A phenylalanine sits on a helix of the target, a CheY-like chemotaxis protein from Rhodobacterales, in a site it shares with aliphatic side chains, two arginines and nearby lysines.

Target sequence: MTLNRVMTVDDDRFDQLAYRRILKKTNAKIDLLPFQYATEALEYLKSPTRRPVDVILLDINMPRMDGFEFLEAAKTELENQIVIMVTTSMDPQDRSRAETFAPVRGYFSKPLTTDDISVIDRLVAQQ

Starting minibinder, 84 residues: LQREIDAIMEKYPPKEAIKRVKAFQKKYEAEGERYYKAAKAGKFHLIPKSARPVYRAYGNDPEFIAAMKKEFKKMVKEVLKALQ

All structures and binding effects here are computed, so experiments might show something different. Every mutant is built on and compared with the working design, the best so far. Residues belong to the binder unless assigned to the target.

Is changing phenylalanine 72 to leucine worth it?

Prediction: Probably not; binding is expected to fall. Phe72, in helix 4, rests against target Phe14, and the mutant has no reliable bound position. The smaller leucine may cover that ring less well in this setting.

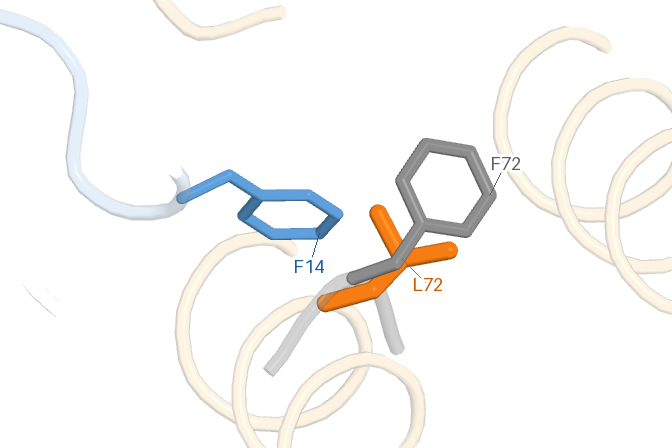
Phenylalanine 72 to leucine beside target Phe14, with the old side chain gray, the new one orange and the target blue. Only one of the repeated predictions is pictured each time, with dashes for its possible hydrogen bonds; some don't hold up in repeat predictions, and the text doesn't count them.

How does tyrosine 28 to histidine, with valine 54 to methionine, compare?

Prediction: It probably far outperforms the start, and becomes the working design. Position 28, in helix 2, has no lasting target contact before or after. In helix 3, Met54 only grazes target Pro111, as valine does, while Pro53 loses its contact there. These contacts do not explain the gain, and neither mutation can be credited alone.

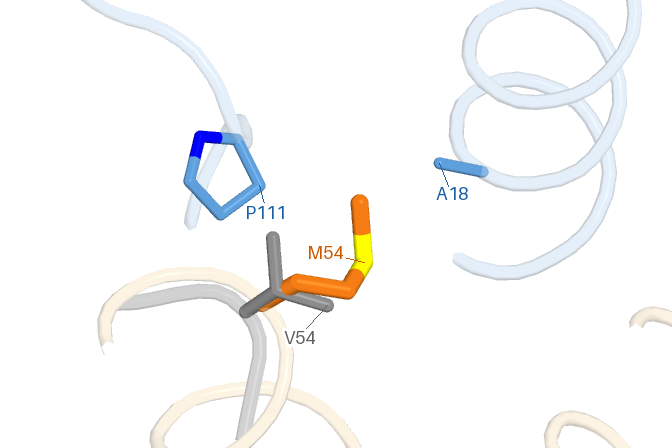
Valine 54 to methionine near target Ala18 and Pro111.

On this background, is phenylalanine 72 to leucine positive, negative or null for affinity?

Prediction: Positive, most likely, and Leu72 is kept. Position 72 lets go of target Phe14, while Met54 settles against target Phe14 and Ala18. Asp61 loses target Lys25 and Met68 loses target Leu17, but Lys74 escapes the like charge of target Arg13. Met54 may take over covering the ring, which would explain why the same mutation now fares differently.

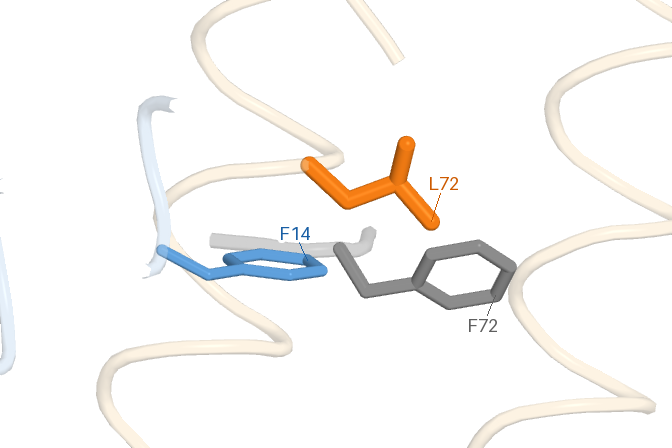
Phenylalanine 72 to leucine beside target Phe14.

Does the binder attach better after glutamate 63 to leucine and glutamate 78 to aspartate?

Prediction: No, it is expected to attach far less well. These helix 4 glutamates form salt bridges with target Arg21 and Arg13, respectively. Leucine removes one charge and aspartate shortens the other's reach. Either could be responsible, and the mutant's placement is uncertain.

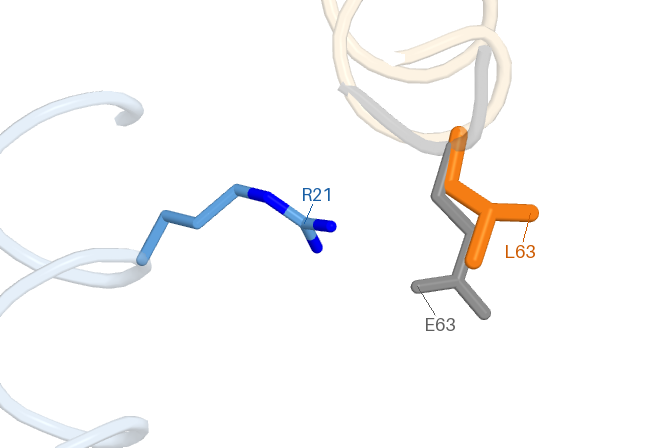
Glutamate 63 to leucine beside target Arg21.

Is aspartate 61 to threonine, with glutamate 78 to leucine, worthwhile?

Prediction: Probably not; computed binding drops sharply. Asp61, in a loop, pairs with target Arg21, and Glu78 with target Arg13. Both replacements are neutral, and no dependable complex emerges, plausibly because each arginine loses an acidic partner.

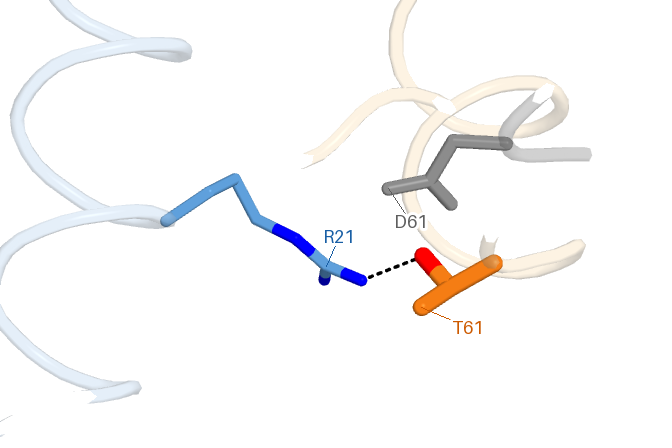
Aspartate 61 to threonine beside target Arg21.

How does alanine 57 to serine, with methionine 68 to leucine, measure up?

Prediction: It probably falls far short of the working design. Ala57, in helix 3, brushes target Pro111, and Met68, in helix 4, lies against target Phe14. Serine adds polarity, and branched leucine may fit the ring less well than flexible methionine, but the mutant's contacts cannot be read with confidence.

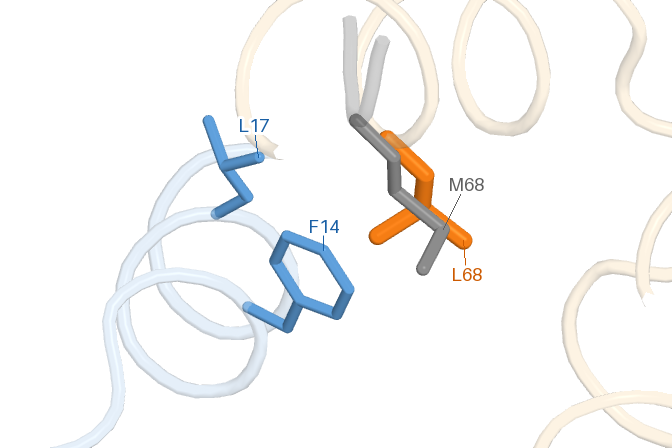
Methionine 68 to leucine near target Phe14 and Leu17.

How does glutamate 29 to aspartate, with phenylalanine 64 to methionine, rate for affinity?

Prediction: Strongly negative, most likely, with no clear binding arrangement. Glu29, in helix 2, makes no consistent target contact, whereas Phe64, in helix 4, spans target Leu17, Ala18 and Arg21. Losing that broad ring is the likelier cause, though it is not tested alone.

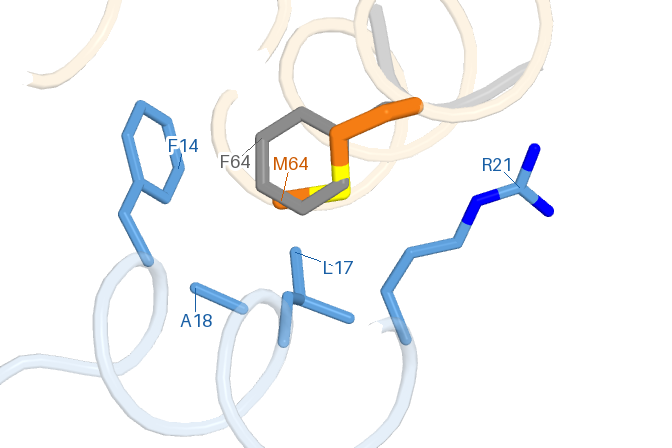
Phenylalanine 64 to methionine among target Phe14, Leu17, Ala18 and Arg21.

Does the binder hold on better after leucine 1 to alanine?

Prediction: No, modelled binding is about as before, and the working design stays. Either residue at this chain end touches target Phe14, suggesting that leucine's bulk is unnecessary. His28 gains contact with that ring as Met54 loses it.

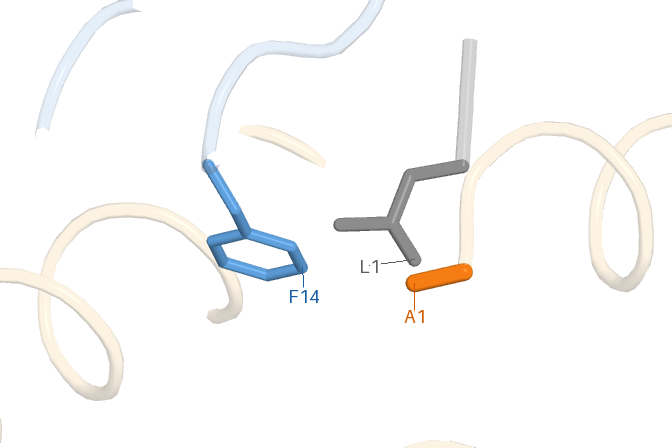
Leucine 1 to alanine beside target Phe14.

Is aspartate 61 to serine worth making?

Prediction: Probably not; a large loss of binding is expected. The salt bridge to target Arg21 gives way to a glancing contact. Because this mutation comes alone, it suggests that a small polar group cannot replace the negative charge.

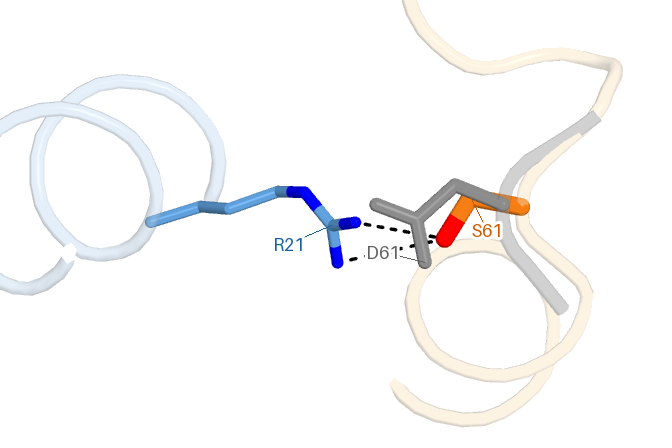
Aspartate 61 to serine beside target Arg21.

How does leucine 1 to phenylalanine, with methionine 75 to histidine, compare?

Prediction: It probably underperforms by a wide margin. Leu1 meets target Phe14, and Met75, in helix 4, lies along target Arg13. Rigid rings may fit poorly at either position, but the mutant cannot be placed reliably enough to tell.

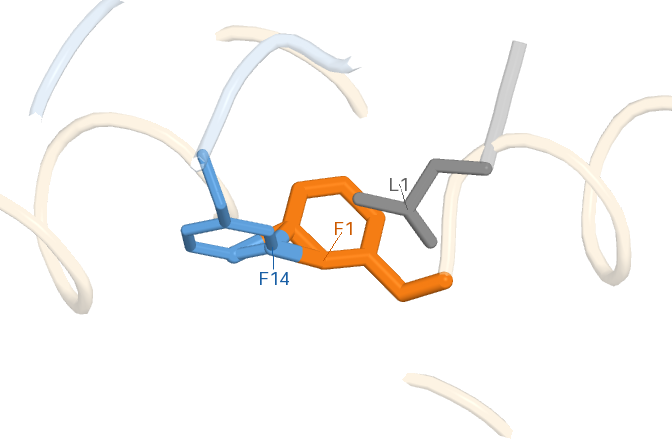
Leucine 1 to phenylalanine beside target Phe14.

Is leucine 1 to alanine, with tyrosine 36 to valine, positive, negative or null?

Prediction: Positive, most likely, and both mutations join the working design. Ala1 still touches target Phe14, where His28 again replaces Met54. Glu63 now leans on target Arg21, although Lys74 returns near the like charge of target Arg13. Since Ala1 alone changes little, Val36 appears to contribute, perhaps indirectly: this helix 2 position has no stable target contact in either form.

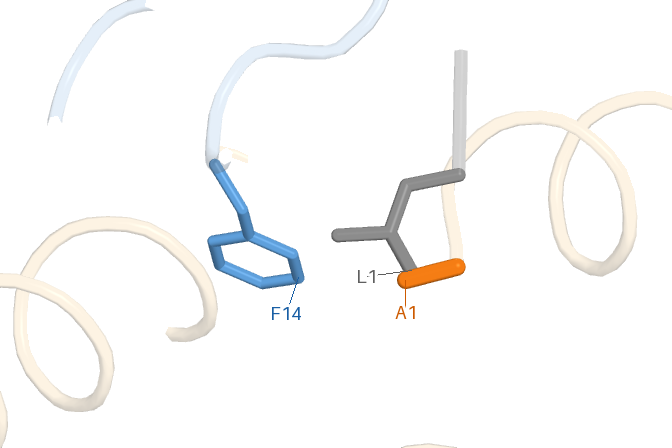
Leucine 1 to alanine next to target Phe14.

Does the binder attach better after leucine 72 to lysine and glutamate 78 to proline?

Prediction: No, far weaker attachment is expected, with no settled position on the target. Leu72 skims target Phe14, so lysine would put a charge by a nonpolar patch. Proline removes the salt bridge to target Arg13 and may also distort helix 4.

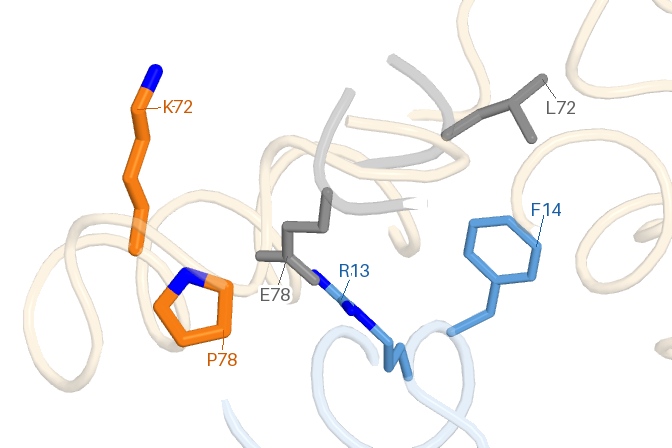
Leucine 72 to lysine and glutamate 78 to proline, overlaid on the earlier design's pose near target Arg13 and Phe14.

Is tyrosine 58 to tryptophan worth it?

Prediction: Probably not; predicted binding falls steeply. Tyr58, in helix 3, hydrogen-bonds to the backbone of target Ala18 and nestles among target Ala18, Arg21 and Pro111. Tryptophan instead lies against target Arg21, Ile22 and Lys25, suggesting that it is too large for the original niche. Lys74 moving away from target Arg13 does not make up for this.

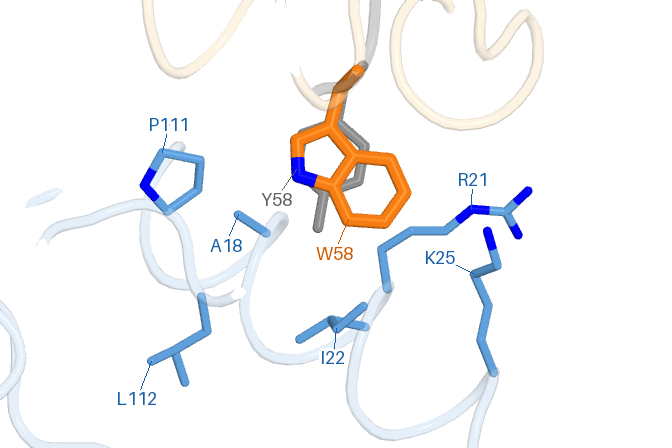
Tyrosine 58 to tryptophan among target Ala18, Arg21, Ile22, Lys25 and Pro111.

How does arginine 3 to valine, with aspartate 61 to serine, fare?

Prediction: It probably does far worse, and its docking is uncertain. Arg3, in helix 1, only brushes target Asp11 and Asn61, while Asp61 now bridges target Arg21 and Lys25. Given the earlier result for serine alone, losing the acid may be explanation enough.

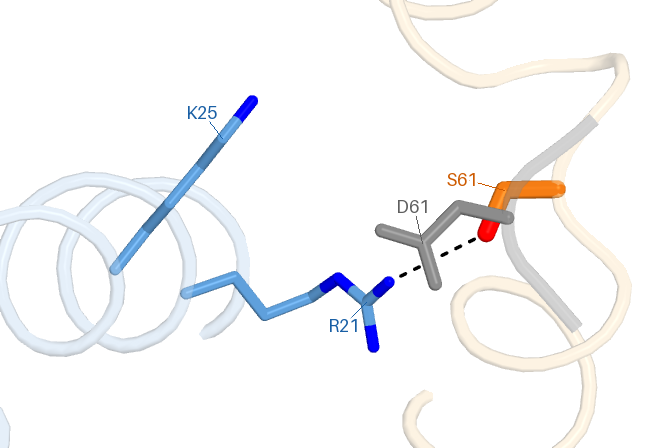
Aspartate 61 to serine near target Arg21 and Lys25.

How does methionine 9 to alanine, with tyrosine 58 to phenylalanine, rate?

Prediction: Null, most likely, so neither is kept. Position 9, in helix 1, makes no steady contact either way. Phe58 loses the backbone hydrogen bond but retains the packing against target Ala18, Arg21 and Pro111. The ring seems to matter more than the hydroxyl, although a new hydrogen bond from Gln2 to target Arg13 may mask a cost.

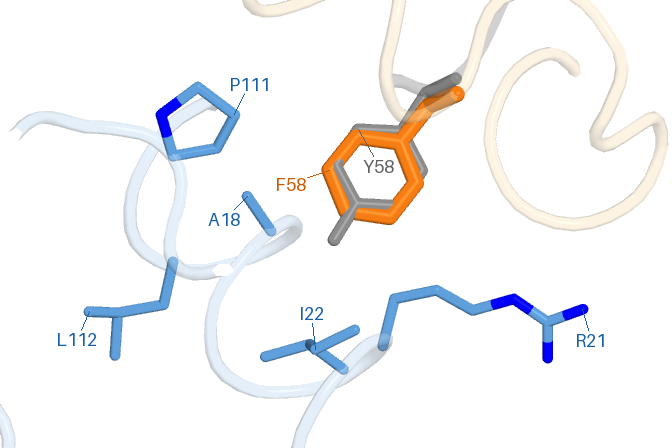
Tyrosine 58 to phenylalanine among target Ala18, Arg21 and Pro111.

Does the binder attach better after aspartate 61 to glutamate?

Prediction: No, it is expected to attach less well. The salt bridges to target Arg21 and Lys25 survive, but Glu63 stops packing against target Arg21 and Ala67 leaves target Leu17. The extra length may displace the neighbouring helix.

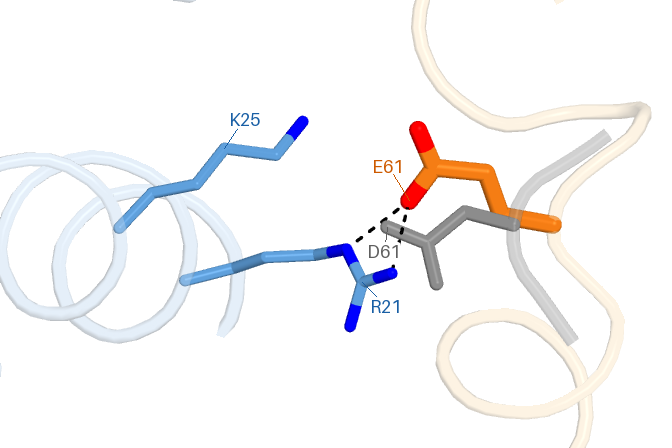
Aspartate 61 to glutamate near target Arg21 and Lys25.

Is alanine 1 to methionine, with leucine 72 to phenylalanine, worthwhile?

Prediction: Probably not; modelled binding declines. Met1 keeps the contact with target Phe14, and Phe72 meets that ring more fully than leucine. However, His28 loses target Phe14 and Ala67 loses target Leu17, so the added bulk may crowd the patch.

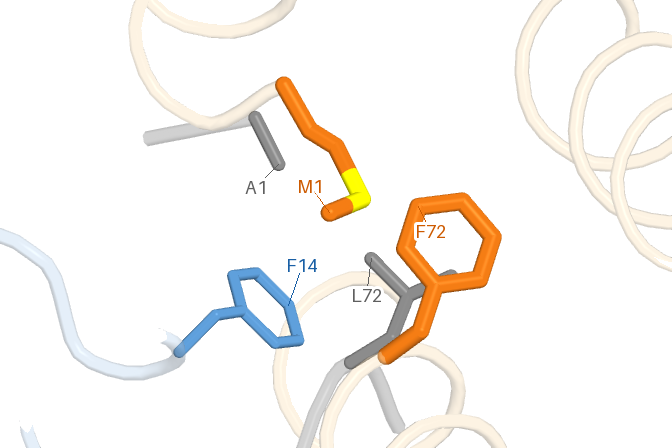
Alanine 1 to methionine and leucine 72 to phenylalanine around target Phe14.

How does aspartate 61 to glutamine, with methionine 68 to tyrosine, compare?

Prediction: It probably trails the working design badly, and yields no trustworthy complex. Glutamine lacks the charge that pairs with target Arg21 and Lys25, while tyrosine puts a bulky ring where methionine meets target Phe14. Either or both may hurt.

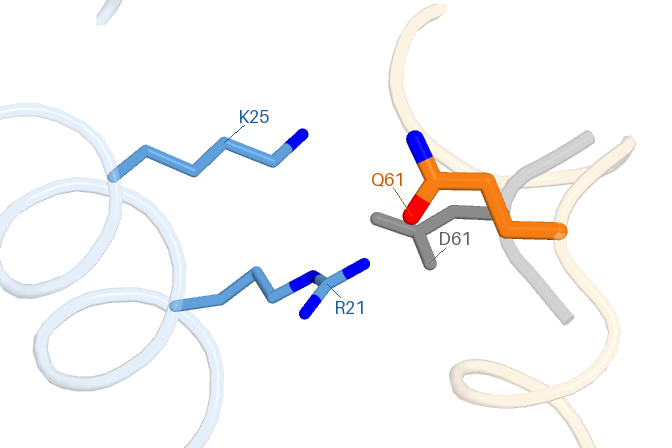
Aspartate 61 to glutamine, overlaid on the earlier design's pose near target Arg21 and Lys25.

Is methionine 68 to arginine, with leucine 72 to alanine, positive, negative or null?

Prediction: Strongly negative, most likely, with the bound position unresolved. Met68 covers target Phe14 and Leu72 lightly touches it. Arginine brings positive charge toward an already basic helix, and alanine removes nonpolar bulk; their effects cannot be separated.

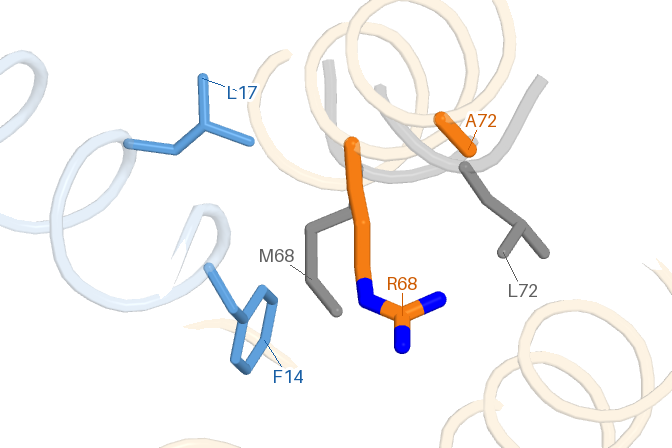
Methionine 68 to arginine and leucine 72 to alanine near target Phe14 and Leu17.

The best design of the series carries Ala1, His28, Val36, Met54 and Leu72. It is predicted to bind far better than the start, with a confidently modelled interface.

Final sequence: AQREIDAIMEKYPPKEAIKRVKAFQKKHEAEGERYVKAAKAGKFHLIPKSARPMYRAYGNDPEFIAAMKKELKKMVKEVLKALQ

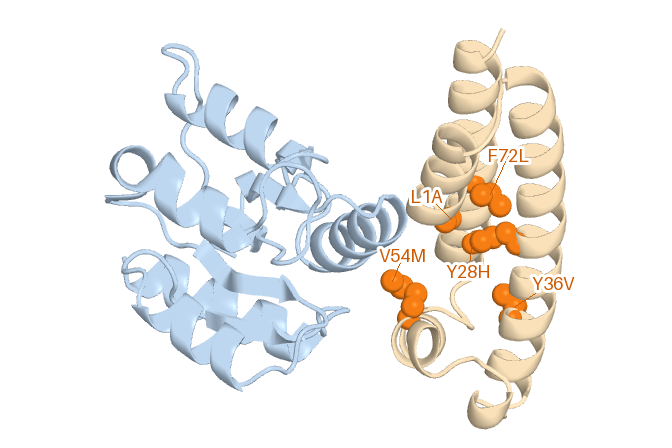
The final complex, with the target pale blue, the binder pale orange and side chains that differ from the start as orange spheres.

The predictions favor a binder that covers the target's nonpolar patch and supplies acids for the basic residues around it. Target Phe14 is surrounded by Ala1, His28, Met68 and Glu71, while Met54, Phe64 and Ala67 cover target Leu17 and Ala18. Position 58 suits a ring the size of tyrosine or phenylalanine, and position 72 favors leucine once His28 and Met54 are present.

The clearest charge preference is aspartate at 61, facing target Arg21 and Lys25, where even glutamate does worse. Glu63 also pairs with target Arg21, and Glu71 and Glu78 pair with target Arg13, with Met75 alongside. The case for keeping Glu63, Phe64, Met68, Met75 and Glu78 rests on contacts and double mutants, so it is less certain. The predictions argue against neutralizing the interface acids, placing tryptophan at 58, or adding bulk or positive charge around target Phe14.